An arginine projects from a helix of our target, Prophage PssSM-03 from Gammaproteobacteria, and meets a glutamate and a pair of tyrosines on the nanobody we begin with. Around it lie threonines, another arginine, and a patch of tyrosine and leucine.

Here is the target: MSTVFDMDLFLTGVLTGSHTTRQRHLRQAKAIQTAIAERWQRDNPWTWQRKHLSWFLNHHLNQHTQSTRYYYLLTMQLLTRRLGKSWQFNL

And here is the starting nanobody: QVQLVETGGGLVQPGGSLRLSCTASGFTYSDAYEYWVRQAPGKGLEWLSEISDDGGDISYADSVKGRFTISRDNAKNTLYLQMNSLQPDDTAVYFCAKEAPPSPQNLDARLYWGQGTQVTVSS

Structure prediction before any mutation:
């Protein structure tokens, strides 16, 4: 959507690693953004709470493998770092 | 140690189709994201597509969306790229890549790469 919060710009300072790794994190962050926006109408990460990310991991991804959920957990760690939070999540 | 071998490249006329395969061997093959990447003559690497271990997360670069289809067969440890409507601009060496899952202490995933397979689209 043309009015969606710019996740690319938001994560520029925390994305590391190879191009392929950075693209996966960005794609996953955008999937998280879309899901939270659809559920709570919050596309801006600065408005997110721990419960939004916990819901994504434990309910939105409940049909995915543990490995896929682990990859999203790592992307959520980048998001919480960018937000300046110390949130922790369980698989 | 993971080894990746691409096959299926070759010479094809514009508008044609090719199916690339990437067969992996080693200890843990069904639990990581896999990718297709290409390098055209004189250019850098271009990410094309990714697929999660369970096949539930798939994405494509805009340049190939609608023409290329990524898939995987975990029973055969094989990643595929179906390429349709090929054009001369698709001429490149095509590589598959597979992540070693990163740790919470090091988010930078190590990639294992295949040797590449040449695709040439020319009349």
């Amino acid at each position: 959507m043309s009015t969606v919060f710019d996740m690319d710009l938001f994560l520029t300072g925390v994305l590391t690693g190879s191009h392929t790794t950075r693209q996966r994190h960005l794609r996953q962050a955008k999937a998280i953004q879309t899901a939270i926006a659809e559920r709570w109408q919050r596309d801006n990460p600065w408005t997110w709470q721990r419960k939004h990310l916990s819901w994504f991991l434990n309910h939105h991804l409940n049909q995915h493998t543990q490995s896929t959920r682990y990859y999203y957990l790592l992307t959520m760690q980048l998001l919480t770092r960018r937000l300046g939070k110390s949130w922790q999540f369980n698989l | 140690q993971v080894q990746l071998v691409e096959t299926g490249g070759g010479l094809v006329q514009p508008g044609g189709s090719l199916r690339l395969s990437c067969t992996a061997s080693g200890f843990t093959y069904s639990d990581a994201y896999e990718y297709w990447v290409r390098q055209a003559p004189g250019k850098g690497l271009e990410w094309l597509s990714e697929i999660s271990d369970d096949g539930g997360d798939i994405s494509y670069a805009d340049s190939v969306k609608g023409r290329f289809t990524i898939s995987r067969d975990n029973a055969k440890n094989t990643l595929y790229l179906q390429m349709n409507s090929l054009q001369p601009d698709d001429t490149a060496v095509y590589f598959c890549a597979k992540e070693a899952p990163p740790s919470p202490q090091n988010l930078d995933a190590r990639l294992y790469w295949g040797q590449g397979t040449q695709v040439t689209v020319s009349s």

That first arginine is R24, numbering each chain sequentially. Every structure and binding effect here is a computed estimate that experiments would have to confirm. We compare each mutant with the parent sequence, the best design so far, and replacements are always in the binder.

## Mutant 1: P102M

If we introduce P102M, predicted binding stays about the same. This CDR3 proline rests against target Y71 and L74, and its backbone hydrogen-bonds to Y70. Methionine cannot be placed reliably, so the tie goes unexplained, and we keep proline.

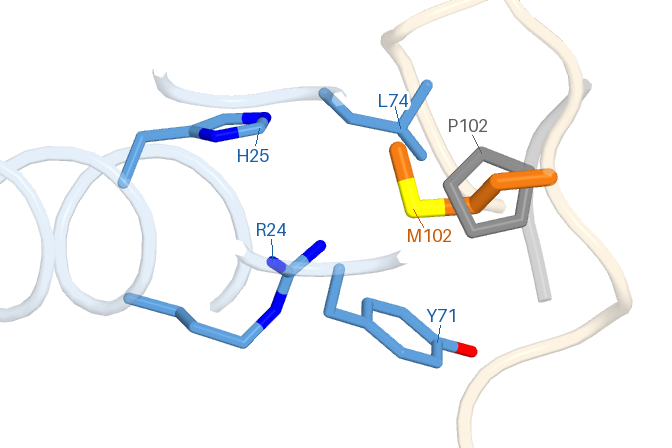
P102M is shown with the old side chain in gray, the new in orange, and target R24, H25, Y71 and L74 in blue. Dashes in these pictures mark polar contacts in a single prediction; the text counts only contacts that most of the models share.

## Mutant 2: S52Y

In the S52Y variant, the modelled interaction is weakened. The CDR2 serine only grazes target T68. A tyrosine ring may be too large here, although the mutant's pose is uncertain.

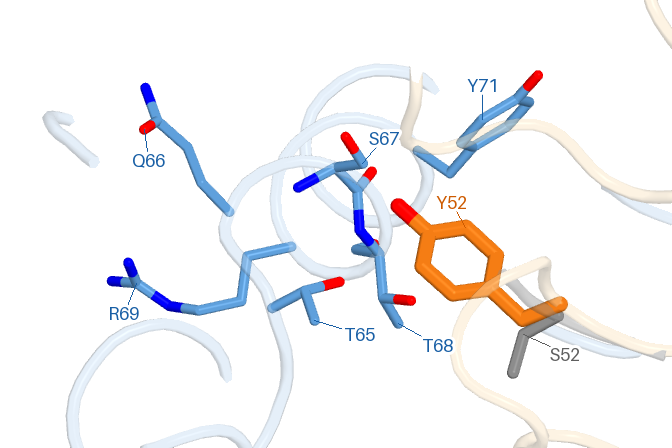
S52Y is laid onto the parent's pose, near target T65, S67, T68 and Y71.

## Mutant 3: L107Q

The L107Q replacement compromises predicted affinity. This CDR3 leucine nestles against target L74 and L78. We have no dependable pose for glutamine, but a polar amide probably suits that greasy patch less well.

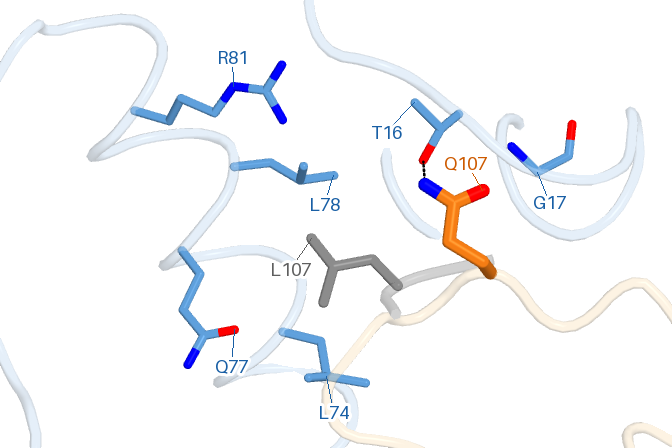
L107Q appears with target L74, Q77, L78 and R81.

## Mutant 4: A100I

If we make A100I, binding is expected to hold roughly level. The CDR3 alanine hardly reaches target Y71, and isoleucine's placement is unresolved. With no evident gain, alanine stays.

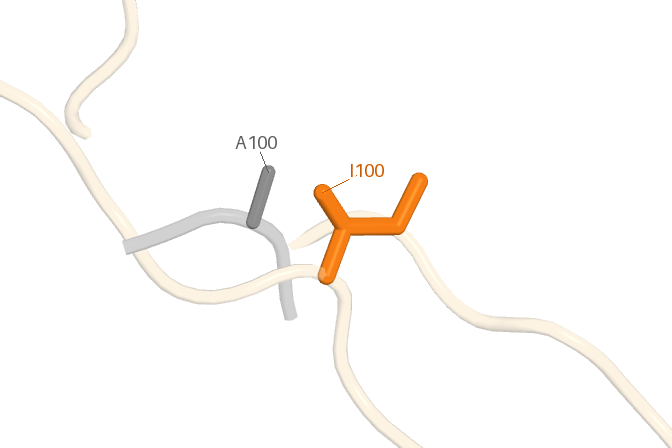
A100I is shown with no target residue near enough to draw.

## Mutant 5: E99F+P102Y

In the E99F+P102Y variant, the computed interaction is weaker. In CDR3, E99 forms a salt bridge with target R24 and a hydrogen bond to Y71, while P102 lies against Y71 and L74. Phenylalanine can make neither of those polar bonds, but with an uncertain pose and two replacements, we cannot assign the blame.

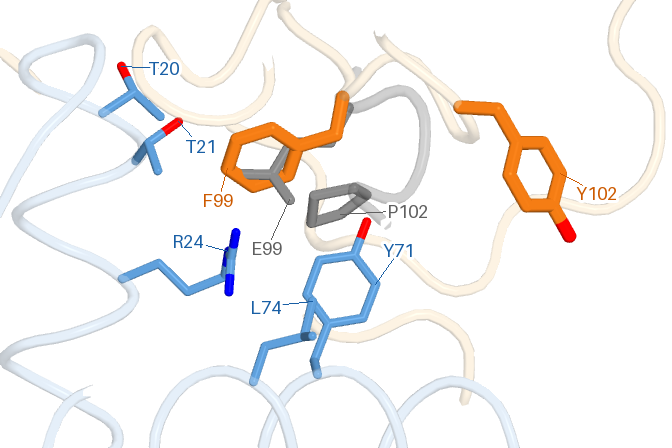
E99F+P102Y is superimposed on the parent's pose, beside target R24, Y71 and L74.

## Mutant 6: S52N+S59Q

The S52N+S59Q pair boosts predicted affinity. In CDR2, N52 hydrogen-bonds to target T68, which serine only brushed, and Q59 leans on target R27 as its predecessor did. Nearby, binder D53 gains contact with T65, while binder D54 loses its hydrogen bonds to H64, T65 and T68. Asparagine's longer reach may help, though neither replacement is tested alone. Both enter the parent sequence.

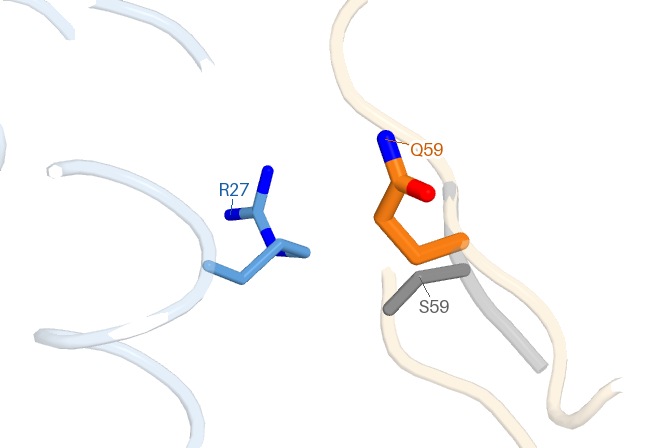
S59Q is shown beside target R27.

## Mutant 7: E99Q

If we introduce E99Q, predicted binding weakens sharply. Glutamine is about the size of glutamate but lacks the charge for the salt bridge to target R24. That points to the charge as important, although the mutant has no trustworthy pose.

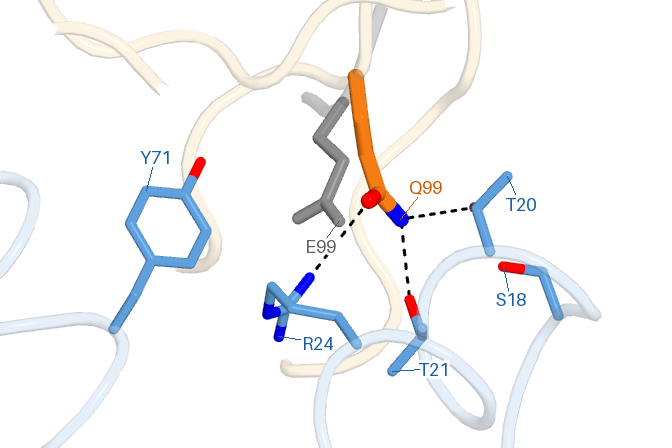
E99Q appears with target T20, T21, R24 and Y71.

## Mutant 8: D57N

In the D57N variant, the modelled interaction is weakened. Both side chains hydrogen-bond from CDR2 to target Y72, so that contact cannot explain it. Perhaps the negative charge matters near target R27, this aspartate's salt-bridge partner in the starting design.

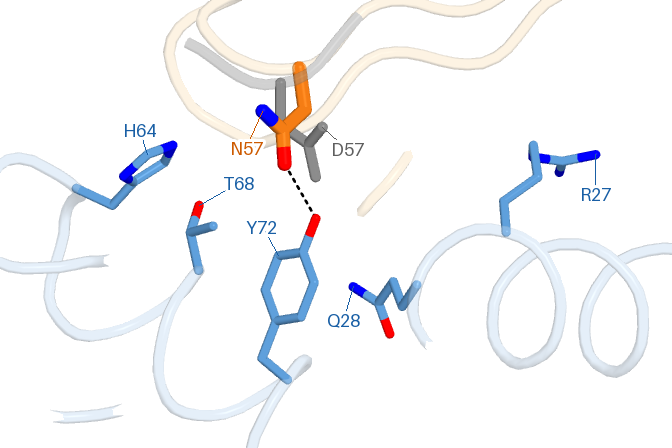
D57N is drawn with target R27, T68 and Y72.

## Mutant 9: Y35W

The Y35W replacement lowers computed affinity. The CDR1 tyrosine touches target T20 and hydrogen-bonds to R24; tryptophan touches both but drops the bond. CDR3 also trades backbone bonds to target H25 and T21 for an E99 bond to T21 and a backbone bond to Y70. The missing hydroxyl or the added bulk could be responsible.

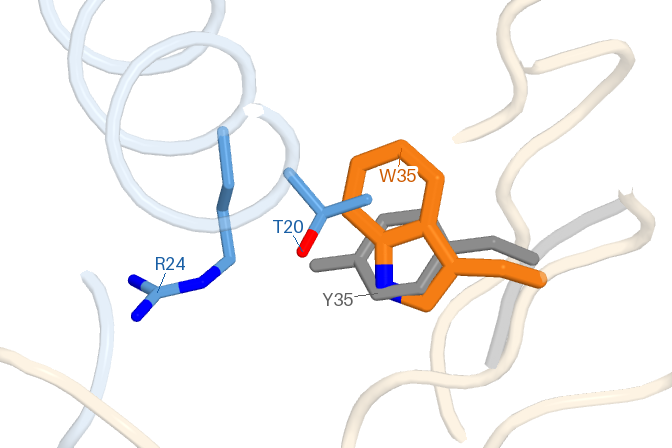
Y35W is shown against target T20 and R24.

## Mutant 10: D53S+G56D

If we bring D53S+G56D into CDR2, binding is expected to weaken. D53 hydrogen-bonds to target T65 and T68, whereas serine holds no lasting contact, although binder D54 picks up a bond to T65. Position 56 only skims target H64 either way. Losing D53's bonds is a plausible cause, but the two effects are not separated.

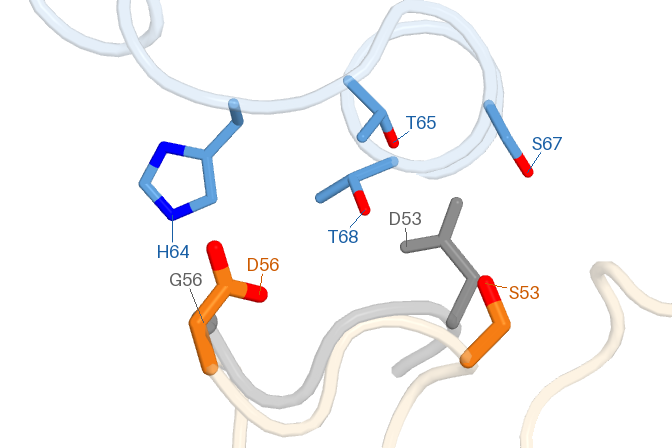
D53S+G56D appears with target H64, T65, S67 and T68.

## Mutant 11: E34M

In the E34M variant, the predicted interaction is greatly strengthened. Yet neither side chain at this CDR1 position steadily touches the target. Elsewhere, binder W47 gains contact with T20, D53 with S67, and E99 a hydrogen bond to T21. Binder Y35 and D57 lose their bonds to R24 and Y72, and E50 its packing against R27.

These exchanges offer no clear explanation. Methionine may sit more comfortably within the nanobody than a charged glutamate, helping to position the loops. We carry E34M forward.

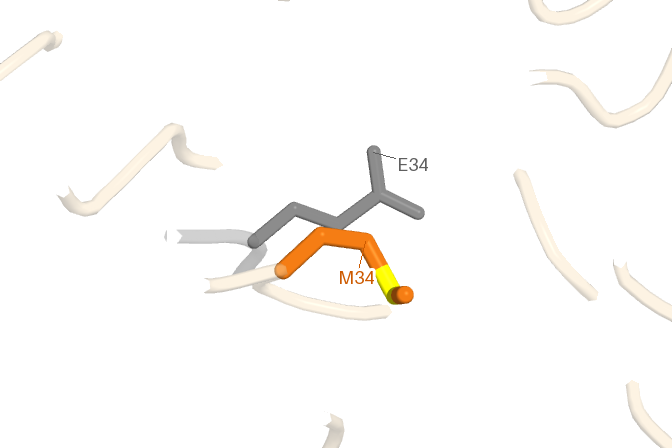
E34M is shown with no target residue within drawing range.

## Mutant 12: P101F

The P101F replacement raises predicted affinity. Neither residue makes a persistent target contact, so the contacts give us no reason, though exchanging a rigid proline might let CDR3 settle differently. F101 joins the parent sequence.

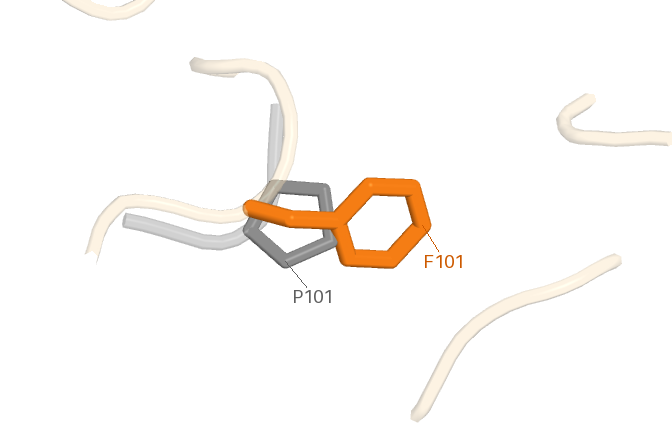
P101F appears with no target residue close enough to include.

## Mutant 13: E50D

If we introduce E50D, modelled binding weakens. The salt bridge from CDR2 to target R27 survives. Binder D108 gains contact with G17, but W47 loses its packing on T20, E99 its bond to T21, and P102 its contact with L74. The shorter acid may keep its partner at the price of shifting the interface.

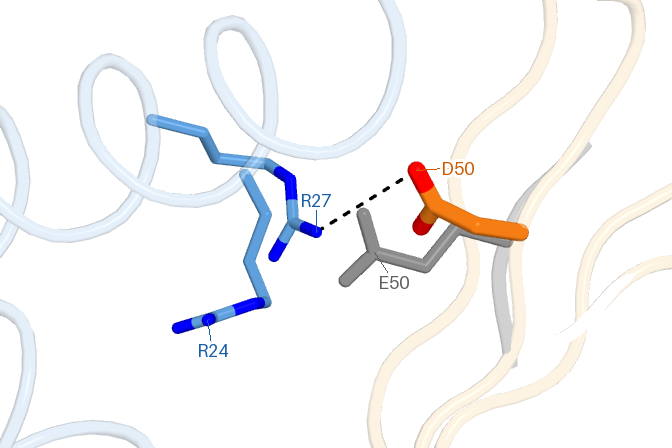
E50D is drawn beside target R24 and R27.

## Mutant 14: E99Y

In the E99Y variant, the computed interaction is severely weakened. Glutamate here pairs with target R24 and hydrogen-bonds to T21. Tyrosine's pose is uncertain, but like glutamine and phenylalanine it removes the charge, the likeliest common cause.

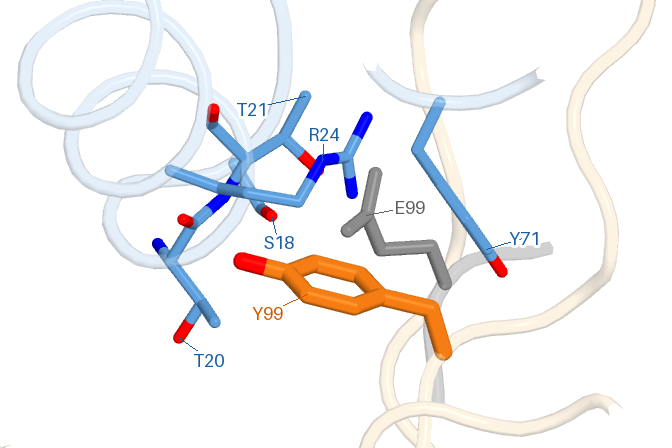
E99Y is shown among target T20, T21, R24 and Y71.

## Mutant 15: A32L+L107Y

The A32L+L107Y pair badly compromises predicted affinity. Position 32 in CDR1 scarcely meets target Y71 before or after. Y107 keeps leucine's contact with target L74 but loses L78 and the backbone bond to H25. Binder Y35 regains its bond to R24, while D31, E99 and D108 give up contacts. Tyrosine may fit the leucine patch poorly, though A32L could contribute.

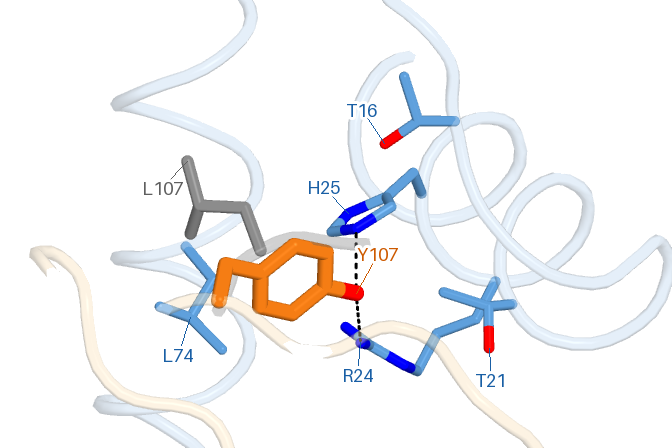
L107Y appears near target H25 and L74, with the old binder laid onto the new pose.

## Mutant 16: S103G+D108Y

If we put S103G+D108Y into CDR3, binding is predicted to weaken. Glycine gives up serine's faint touch on target Y70 and L74, and tyrosine loses aspartate's hydrogen bond and close contact with target T16. Binder F101 takes over from P102 against Y71 and L74. This suggests a rearranged loop, which either replacement could cause.

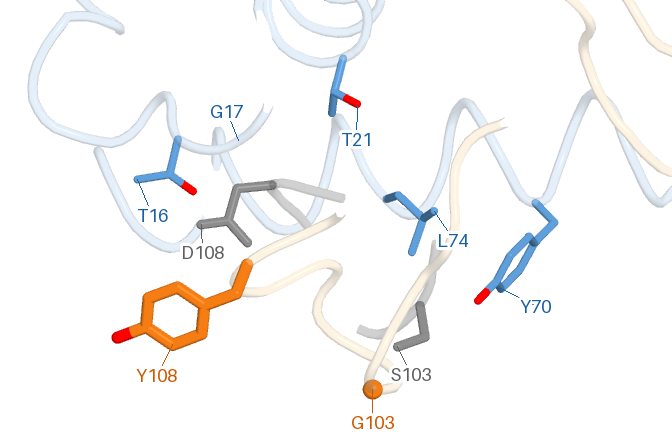
S103G+D108Y is drawn with target T16, G17, Y70 and L74.

## Mutant 17: D53L

In the D53L variant, the modelled interaction is much weaker. Leucine lies against target S67 and Y71 but cannot make aspartate's hydrogen bonds to T65 and T68. Among other shifts, binder N52 also loses its bond to T68. As the serine mutant hinted, these threonines seem to prefer a hydrogen-bond acceptor that can reach them.

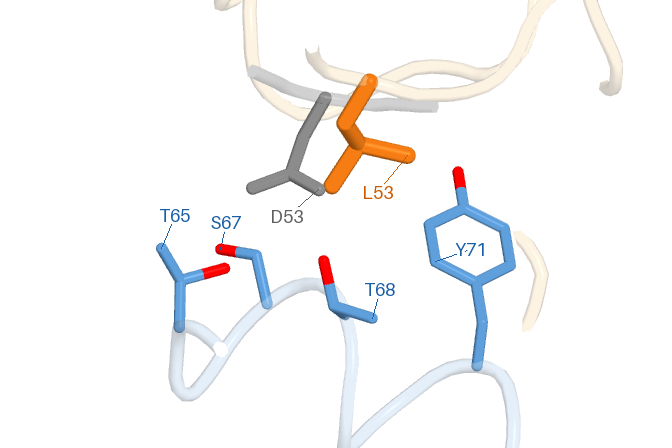
D53L is shown with target T65, S67, T68 and Y71.

## What this target wants

Our best design carries E34M+S52N+S59Q+P101F. It is predicted to bind far better than the starting nanobody, with a confidently modelled interface.

Here is its sequence: QVQLVETGGGLVQPGGSLRLSCTASGFTYSDAYMYWVRQAPGKGLEWLSEINDDGGDIQYADSVKGRFTISRDNAKNTLYLQMNSLQPDDTAVYFCAKEAFPSPQNLDARLYWGQGTQVTVSS

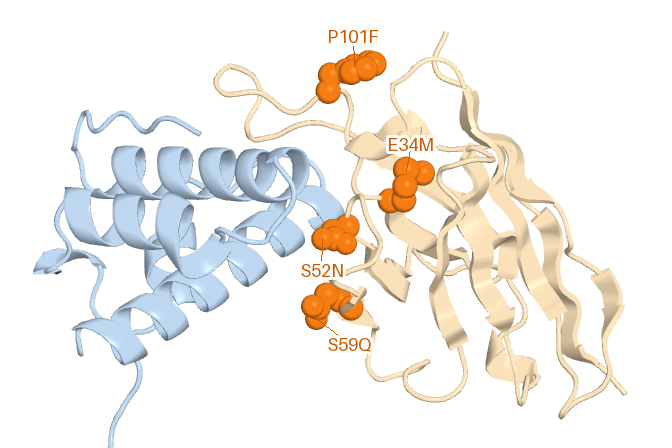
The whole complex shows the target in pale blue, the binder in pale orange, and the changed side chains as orange spheres.

The predictions favor acids facing the target's arginines: binder E99 at R24, and E50 and D57 at R27, with glutamate's full length at position 50. They favor hydrogen-bonding partners for target T65 and T68, chiefly binder D53, with N52 possibly helping. They also favor leucine at binder position 107 against target L74 and L78, and tyrosine over tryptophan at position 35 beside T20. Away from direct contact, they prefer methionine at 34 and phenylalanine at 101, so the residues behind the interface deserve our attention too.

What they discourage is neutralizing those acids, putting a large ring at position 52, making position 107 polar, or trading the hydrogen bonds at position 53 for hydrophobic contact.